# Nanobody swaps against an EthD domain-containing protein

The target is an EthD domain-containing protein from Eurotiomycetes.

Target sequence: MASHARQPYIRIQWFLKRKEGMSPEHFHAYWAKEHADFALSLPGFKQIAKRYTQYQEKAKVLGLPLIVGSDGQPFDGTAEMLVESVEEYVKHMSQDEIVQAIIKDAANFMGEGAHVMVGYETLQLGEPVPGLPKDNHFRL

Starting nanobody, numbered sequentially along its chain: QLQLVESGGGLVQAGGSLRLSCTASGSTYVQGWFRQGPGKEREFVAYIRWDGGSTYYADSVKGRFTISRDNAKNTLYLQMNSLKSEDTAVYYCAAIRDVLDPVFVWGKGTRVTVSS

Every structure and outcome here is a computed prediction, with none measured in a laboratory.

## Trial 1: Tyr56→Val/Leu100→Tyr/Pro102→Leu

Q: How do these swaps affect the starting binder?

A: Predicted affinity decreases, so the start remains the parent sequence, the best so far. There, Tyr56 hydrogen-bonds to target Asp96, Leu100 rests against target Tyr89 and Val90, and Pro102 meets target Ile102. The variant cannot be placed reliably, and no single swap can be blamed.

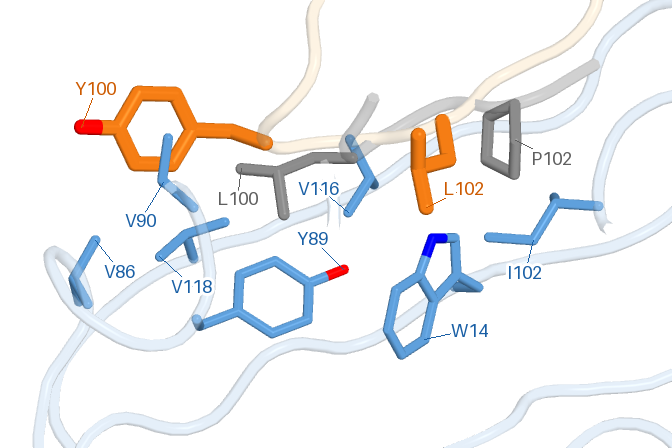
Leu100→Tyr/Pro102→Leu, old side chains gray and new orange, with target residues including Trp14, Tyr89 and Ile102 blue. Throughout, dashed lines are the polar contacts of just the one model drawn; the discussion ignores those that don't recur across predictions.

## Trial 2: Val30→Asp/Tyr56→Lys/Pro102→Ile/Phe104→His

Q: What comes of these mostly polar replacements?

A: Modelled affinity decreases, and the swaps are dropped. Val30 and Phe104 lay by target Ile103, so polar replacements may suit that greasy spot poorly, though the variant's position is uncertain.

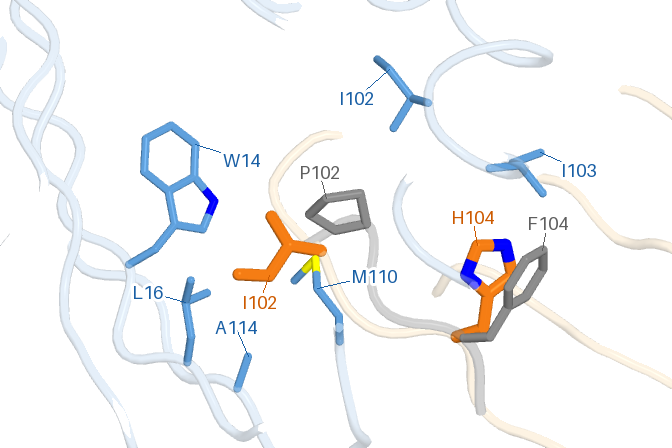
Pro102→Ile/Phe104→His overlaid on the earlier pose, near target Ile102, Ile103 and Met110.

## Trial 3: Val103→Asp

Q: What happens when this valine becomes an acid?

A: Predicted affinity increases, and Asp103 joins the parent sequence. Valine lay against target Met110 and Glu112. Aspartate keeps the Glu112 contact and hydrogen-bonds to the backbone of target Gly113 and Ala114. Backbone NH groups make good carboxylate partners, which probably explains the gain.

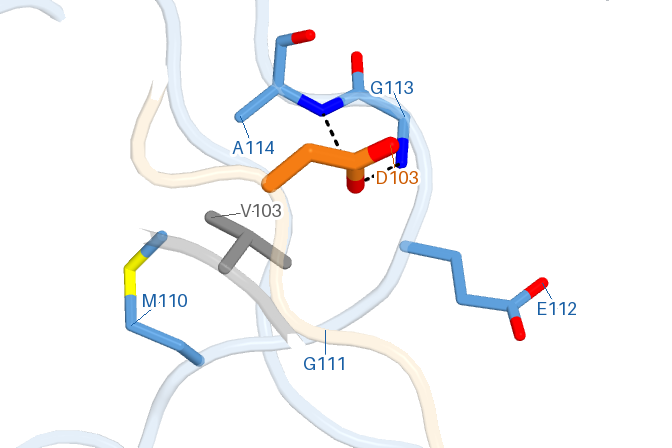
Val103→Asp beside the target loop from Met110 to Ala114.

## Trial 4: Pro102→Trp

Q: What does a much larger ring do here?

A: Computed affinity decreases sharply, so proline stays. It sat against target Trp14, whereas the variant has no dependable binding geometry. Extra bulk or a looser backbone may unsettle this version of the binder's loop.

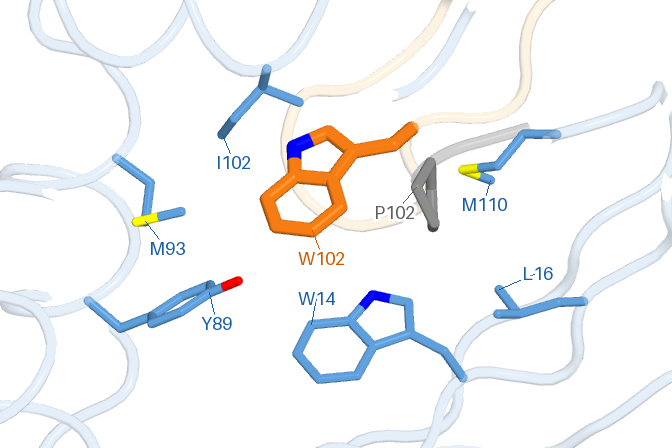
Pro102→Trp among target Trp14, Met93 and Ile102.

## Trial 5: Phe104→Trp

Q: How does enlarging this aromatic residue play out?

A: Predicted affinity decreases greatly, and the swap is discarded. Phe104 nestled among target Ile103, Ala106, Ala107 and Met110, with a backbone hydrogen bond to target Glu112. Tryptophan may not fit the same way, but its placement is too uncertain to tell.

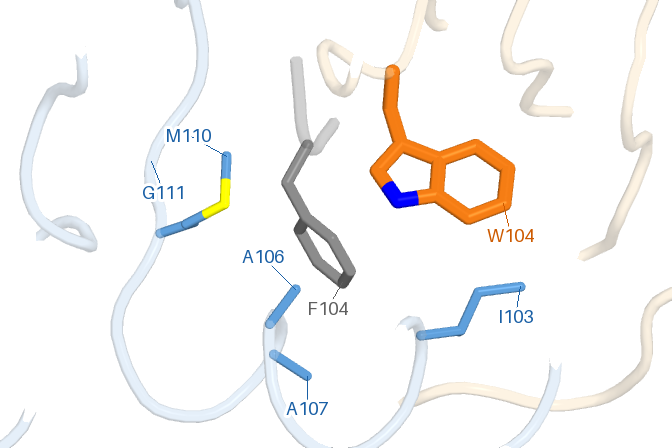
Phe104→Trp near target Ile103, Ala106, Ala107 and Met110.

## Trial 6: Phe104→Tyr

Q: What about adding only a hydroxyl?

A: Expected affinity decreases, so phenylalanine remains. Tyrosine keeps the packing and adds hydrogen bonds to the backbone of target Ile103 and Gly111, while binder Arg49 loses packing against target Asp96. The contacts do not clearly explain the result; burying a hydroxyl may cost more than its bonding repays.

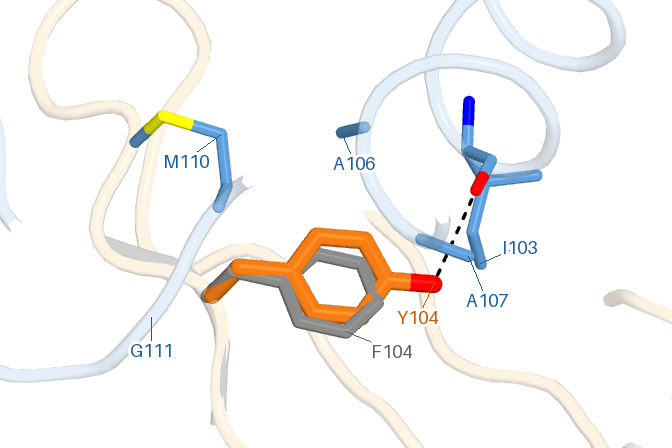
Phe104→Tyr near target Ile103, Met110 and Gly111.

## Trial 7: Val99→Thr/Pro102→Gly/Asp103→Glu

Q: How does the binder respond to these loop swaps?

A: Predicted affinity decreases steeply, and none is kept. The original residues met target Val90 and Met93, Trp14, and the Gly113–Ala114 backbone, respectively. With no trustworthy pose, added polarity, flexibility and reach are all possible causes.

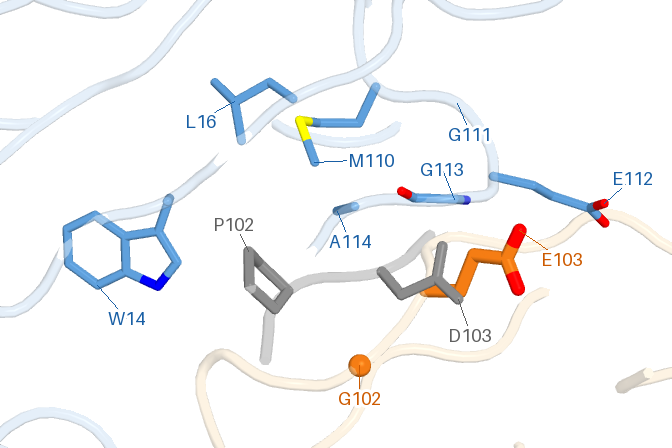
Pro102→Gly/Asp103→Glu overlaid on the earlier pose, near target Trp14, Gly113 and Ala114.

## Trial 8: Leu100→Tyr

Q: What does this tyrosine do by itself?

A: Modelled affinity decreases sharply, so leucine stays. It touched target Val86, Tyr89 and Val90, its backbone hydrogen-bonding to target Trp14. The variant's pose is unresolved, but a long, polar-tipped side chain plausibly mismatches this hydrophobic patch.

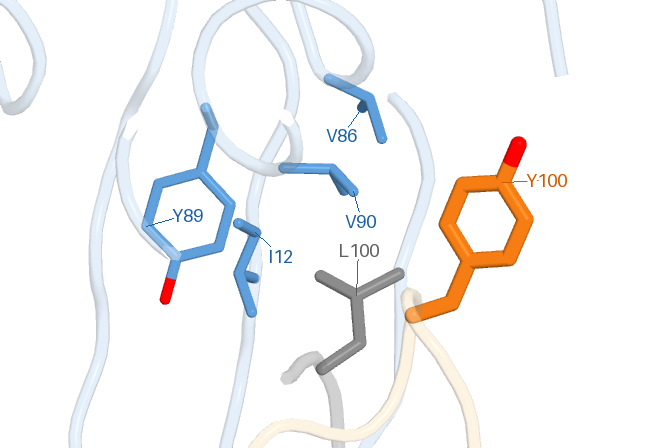
Leu100→Tyr among target Ile12, Val86, Tyr89 and Val90.

## Trial 9: Gly52→Ser

Q: What follows from giving glycine a small side chain?

A: Predicted affinity increases, and Ser52 is carried forward. Neither residue consistently touches the target, so the effect may be indirect. Elsewhere, binder Pro102 gains contact with target Leu16 and Ala114, and binder Tyr29 shifts its hydrogen bond from target Met93 to Ser94.

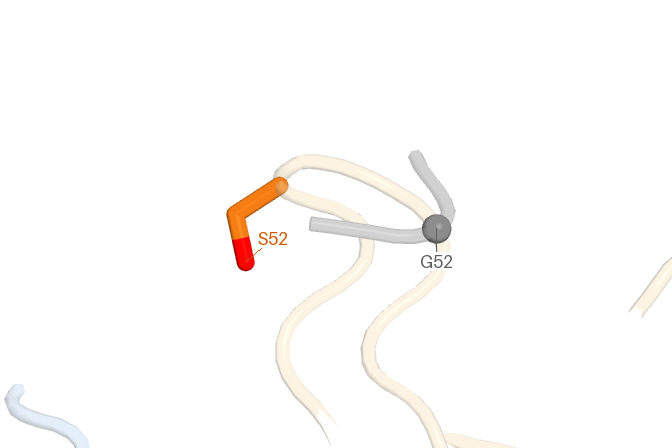
Gly52→Ser, with the old binder overlaid on the new pose and no target residue close enough to draw.

## Trial 10: Tyr29→Trp/Asp101→Ile/Asp103→Pro

Q: How does this more hydrophobic combination fare?

A: Computed affinity decreases, leaving the parent sequence unchanged. Ile101 reaches target Val116, and Pro103 meets target Met110 and Ala114. However, the hydrogen bonds from Tyr29 to target Ser94 and from Asp103 to target Gly113 disappear, perhaps outweighing the new packing.

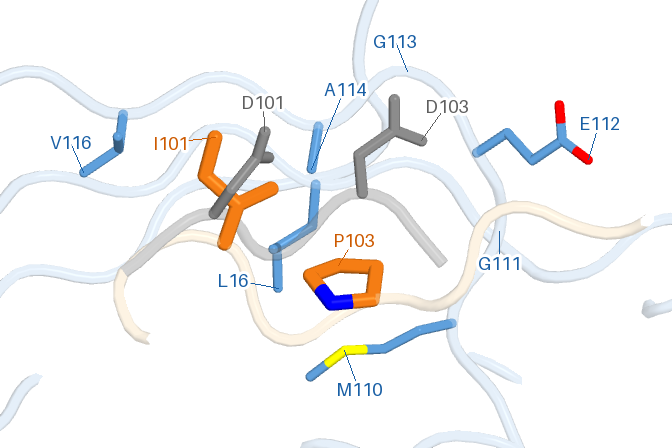
Asp101→Ile/Asp103→Pro near target Met110, Gly113, Ala114 and Val116.

## Trial 11: Ile96→Leu/Leu100→Phe/Pro102→Phe/Val105→Asn

Q: What is the net effect of these loop swaps?

A: Predicted affinity decreases, and all are dropped. Phe100 adds contact with target Ile12, Val116 and Val118. Phe102 gains target Ile102 but leaves Leu16 and Ala114–Val116, while Leu96 and Asn105 only graze their target partners, Ile103 and Glu112. These losses could mask a useful swap.

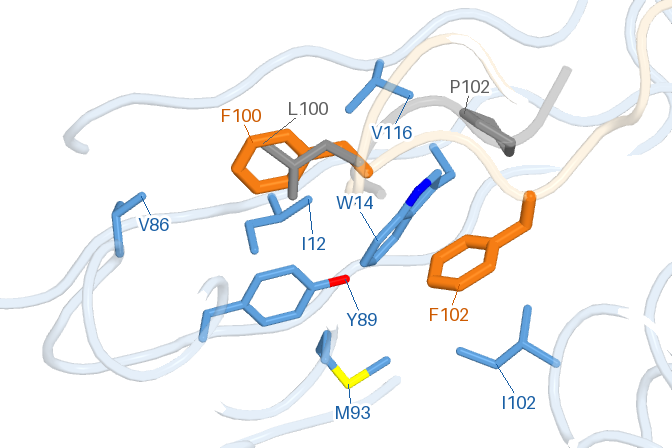
Leu100→Phe/Pro102→Phe among target Ile12, Trp14, Tyr89 and Ile102.

## Trial 12: Tyr56→Arg/Leu100→Ile/Asp101→Lys

Q: What do positive charges and a leucine isomer bring?

A: Expected affinity decreases, so the parent sequence stands. Arg56 trades tyrosine's hydrogen bond with target Asp96 for a salt bridge to target Glu97. Ile100 gains target Ile12 but loses Val90, and Lys101 bonds to the target's Ala114 backbone. Binder Pro102 also sheds contacts, leaving no clear culprit.

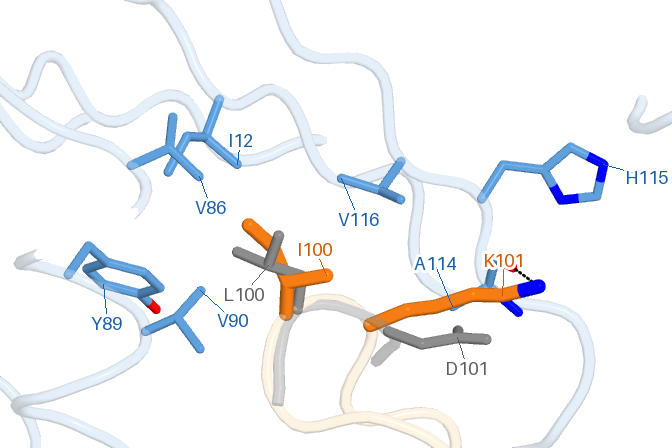
Leu100→Ile/Asp101→Lys near target Ile12, Tyr89, Ala114 and Val116.

## Trial 13: Phe104→Val

Q: What happens with a smaller hydrophobic residue here?

A: Predicted affinity decreases greatly, and phenylalanine is retained. Valine merely brushes target Glu112, giving up the backbone hydrogen bonds and the packing on target Ile103, Ala106, Ala107 and Met110. Little is gained elsewhere, so the loss apparently goes uncompensated.

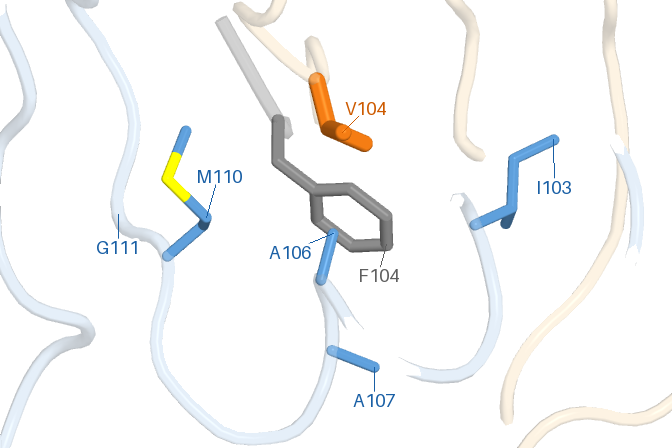
Phe104→Val with target Ile103, Ala106, Ala107 and Met110.

## Trial 14: Tyr29→Phe/Arg49→Ile/Phe104→Trp

Q: How does Trp104 fare alongside these other swaps?

A: Modelled affinity increases, and all three enter the parent sequence. Phe29 lies against target Ser94 and Val99. Ile49 replaces arginine's salt bridge with packing on target Asp96 and Val99, while binder Ser52 and Ser54 gain hydrogen bonds to that aspartate. Binder Arg42 forms a salt bridge with target Glu112. Trp104 has no lasting target contact, so the gain may reflect the wider rearrangement; no swap is isolated.

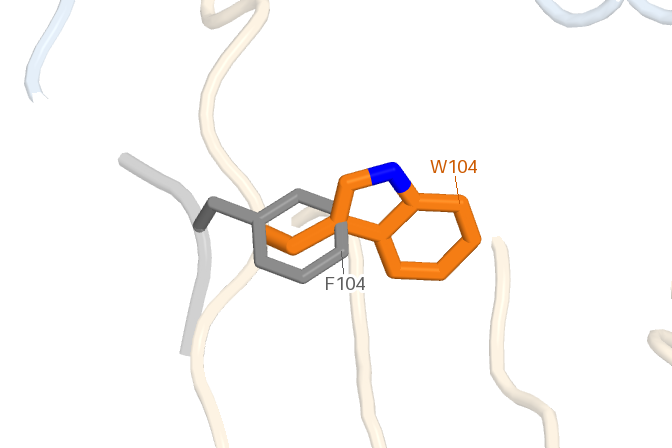
Phe104→Trp, with the old binder overlaid on the new pose and no target residue within drawing range.

## Trial 15: Ile49→Asn/Ile96→Val/Val99→His/Asp103→Ile

Q: What results from redistributing polar and nonpolar side chains?

A: Predicted affinity decreases steeply, and the set is discarded. No reliable pose emerges. Ile103 on the binder cannot reproduce aspartate's hydrogen bond to target Gly113, and the other swaps may weaken packing on the target's helical surface.

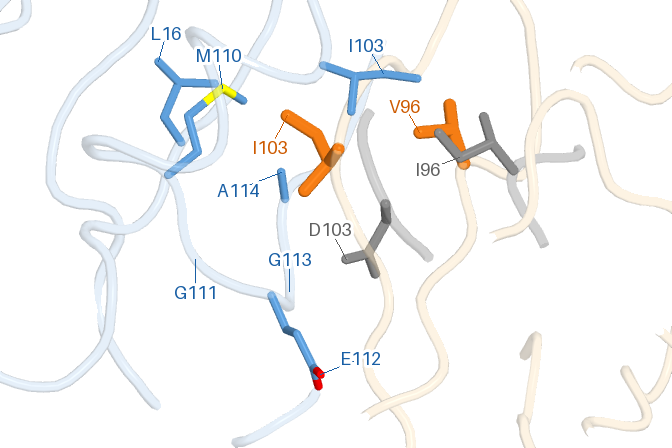
Ile96→Val/Asp103→Ile near target Ile103, Glu112 and Gly113.

## Trial 16: Asp101→Gln

Q: What does a longer, neutral side chain change?

A: Computed affinity decreases, so aspartate stays. Glutamine rests more fully against target Val116, but binder Arg42 loses its salt bridge to target Glu112 and binder Pro102 leaves target Trp14. Those losses may exceed the local gain.

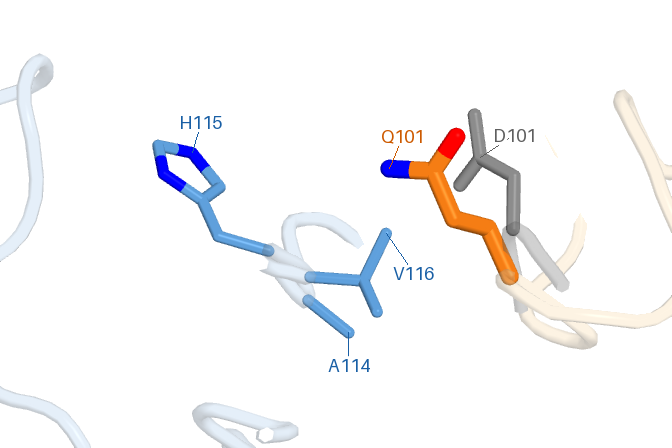
Asp101→Gln beside target Ala114, His115 and Val116.

## Trial 17: Val99→Phe

Q: How does an aromatic ring suit binder position 99?

A: Predicted affinity decreases sharply, and the swap is rejected. Valine fitted against target Val90 and Met93. The variant cannot be positioned with confidence, but the ring may be too bulky beside that helix.

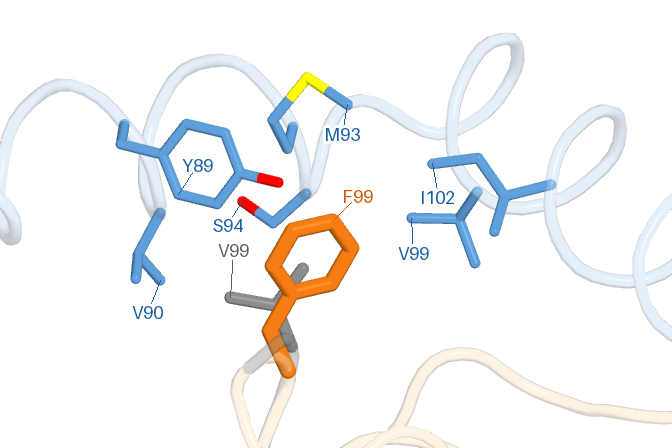
Val99→Phe near target Tyr89, Val90 and Met93.

## Trial 18: Asp51→Lys/Val99→Pro/Leu100→Phe/Pro102→Trp

Q: What happens when a charge reversal accompanies these loop swaps?

A: Predicted affinity increases, and all four are kept. Pro99 retains target Val90 and gains a backbone hydrogen bond to target Tyr89, while Phe100 extends leucine's contacts to target Val118. Trp102 exchanges target Trp14 and Met110 for Met93, Val99, Ile102 and Ile103. Position 51 makes no steady contact before or after. Since Trp102 alone was unfavorable earlier, its changed surroundings may now accommodate it, though credit cannot be divided.

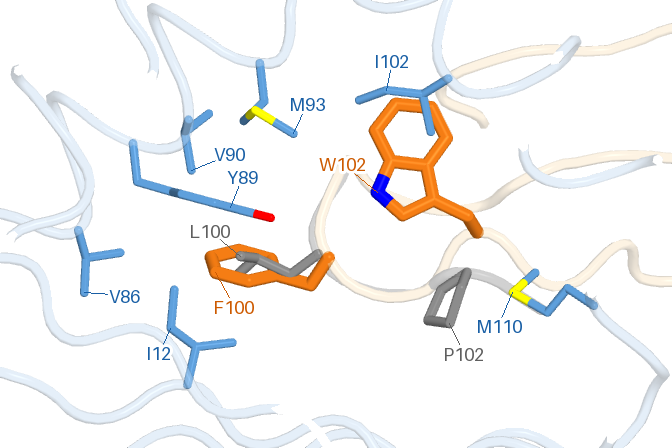
Leu100→Phe/Pro102→Trp among target Ile12, Tyr89, Met93 and Ile102.

## The resulting design

Trial 18 gives the best design overall, with a confidently modelled interface and predicted affinity far above the start.

Final sequence: QLQLVESGGGLVQAGGSLRLSCTASGSTFVQGWFRQGPGKEREFVAYIIWKSGSTYYADSVKGRFTISRDNAKNTLYLQMNSLKSEDTAVYYCAAIRDPFDWDWVWGKGTRVTVSS

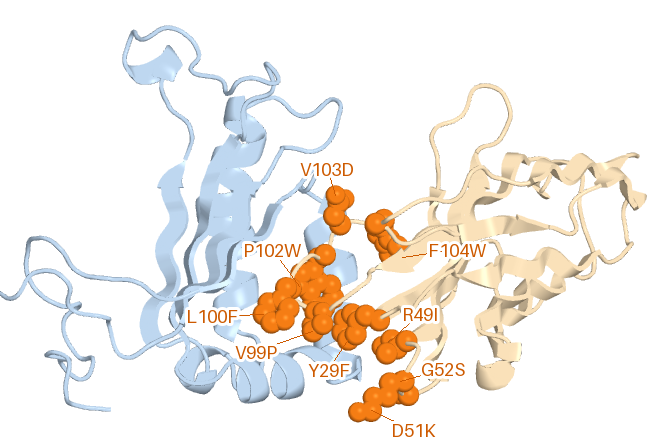
The whole final complex, target pale blue and binder pale orange, with side chains that differ from the start as orange spheres.

## What this target wants

The predictions favor a hydrophobic center. Binder position 100 suits leucine or phenylalanine against target Tyr89 and Val90, with its backbone bonded to target Trp14. Position 99 suits compact valine or proline, and tryptophan at 102 is favored only in combination. Binder Phe29 and Ile49 cover target Val99, while binder Val30, Tyr47 and Ile96 cover target Ile103.

Around that center, the predictions favor specific polar partners: binder Asp103 for the target's Gly113–Ala114 backbone, binder Ser52 and Ser54 for target Asp96, and binder Arg42 for target Glu112.

On the binder, they disfavor bulky rings at 99, tyrosine at 100, glutamine at 101 and lone replacements of Phe104, and every combination that removes Asp103 fares worse. Extra contacts do not guarantee higher predicted affinity, and a swap that is unfavorable alone can still belong to a favorable combination.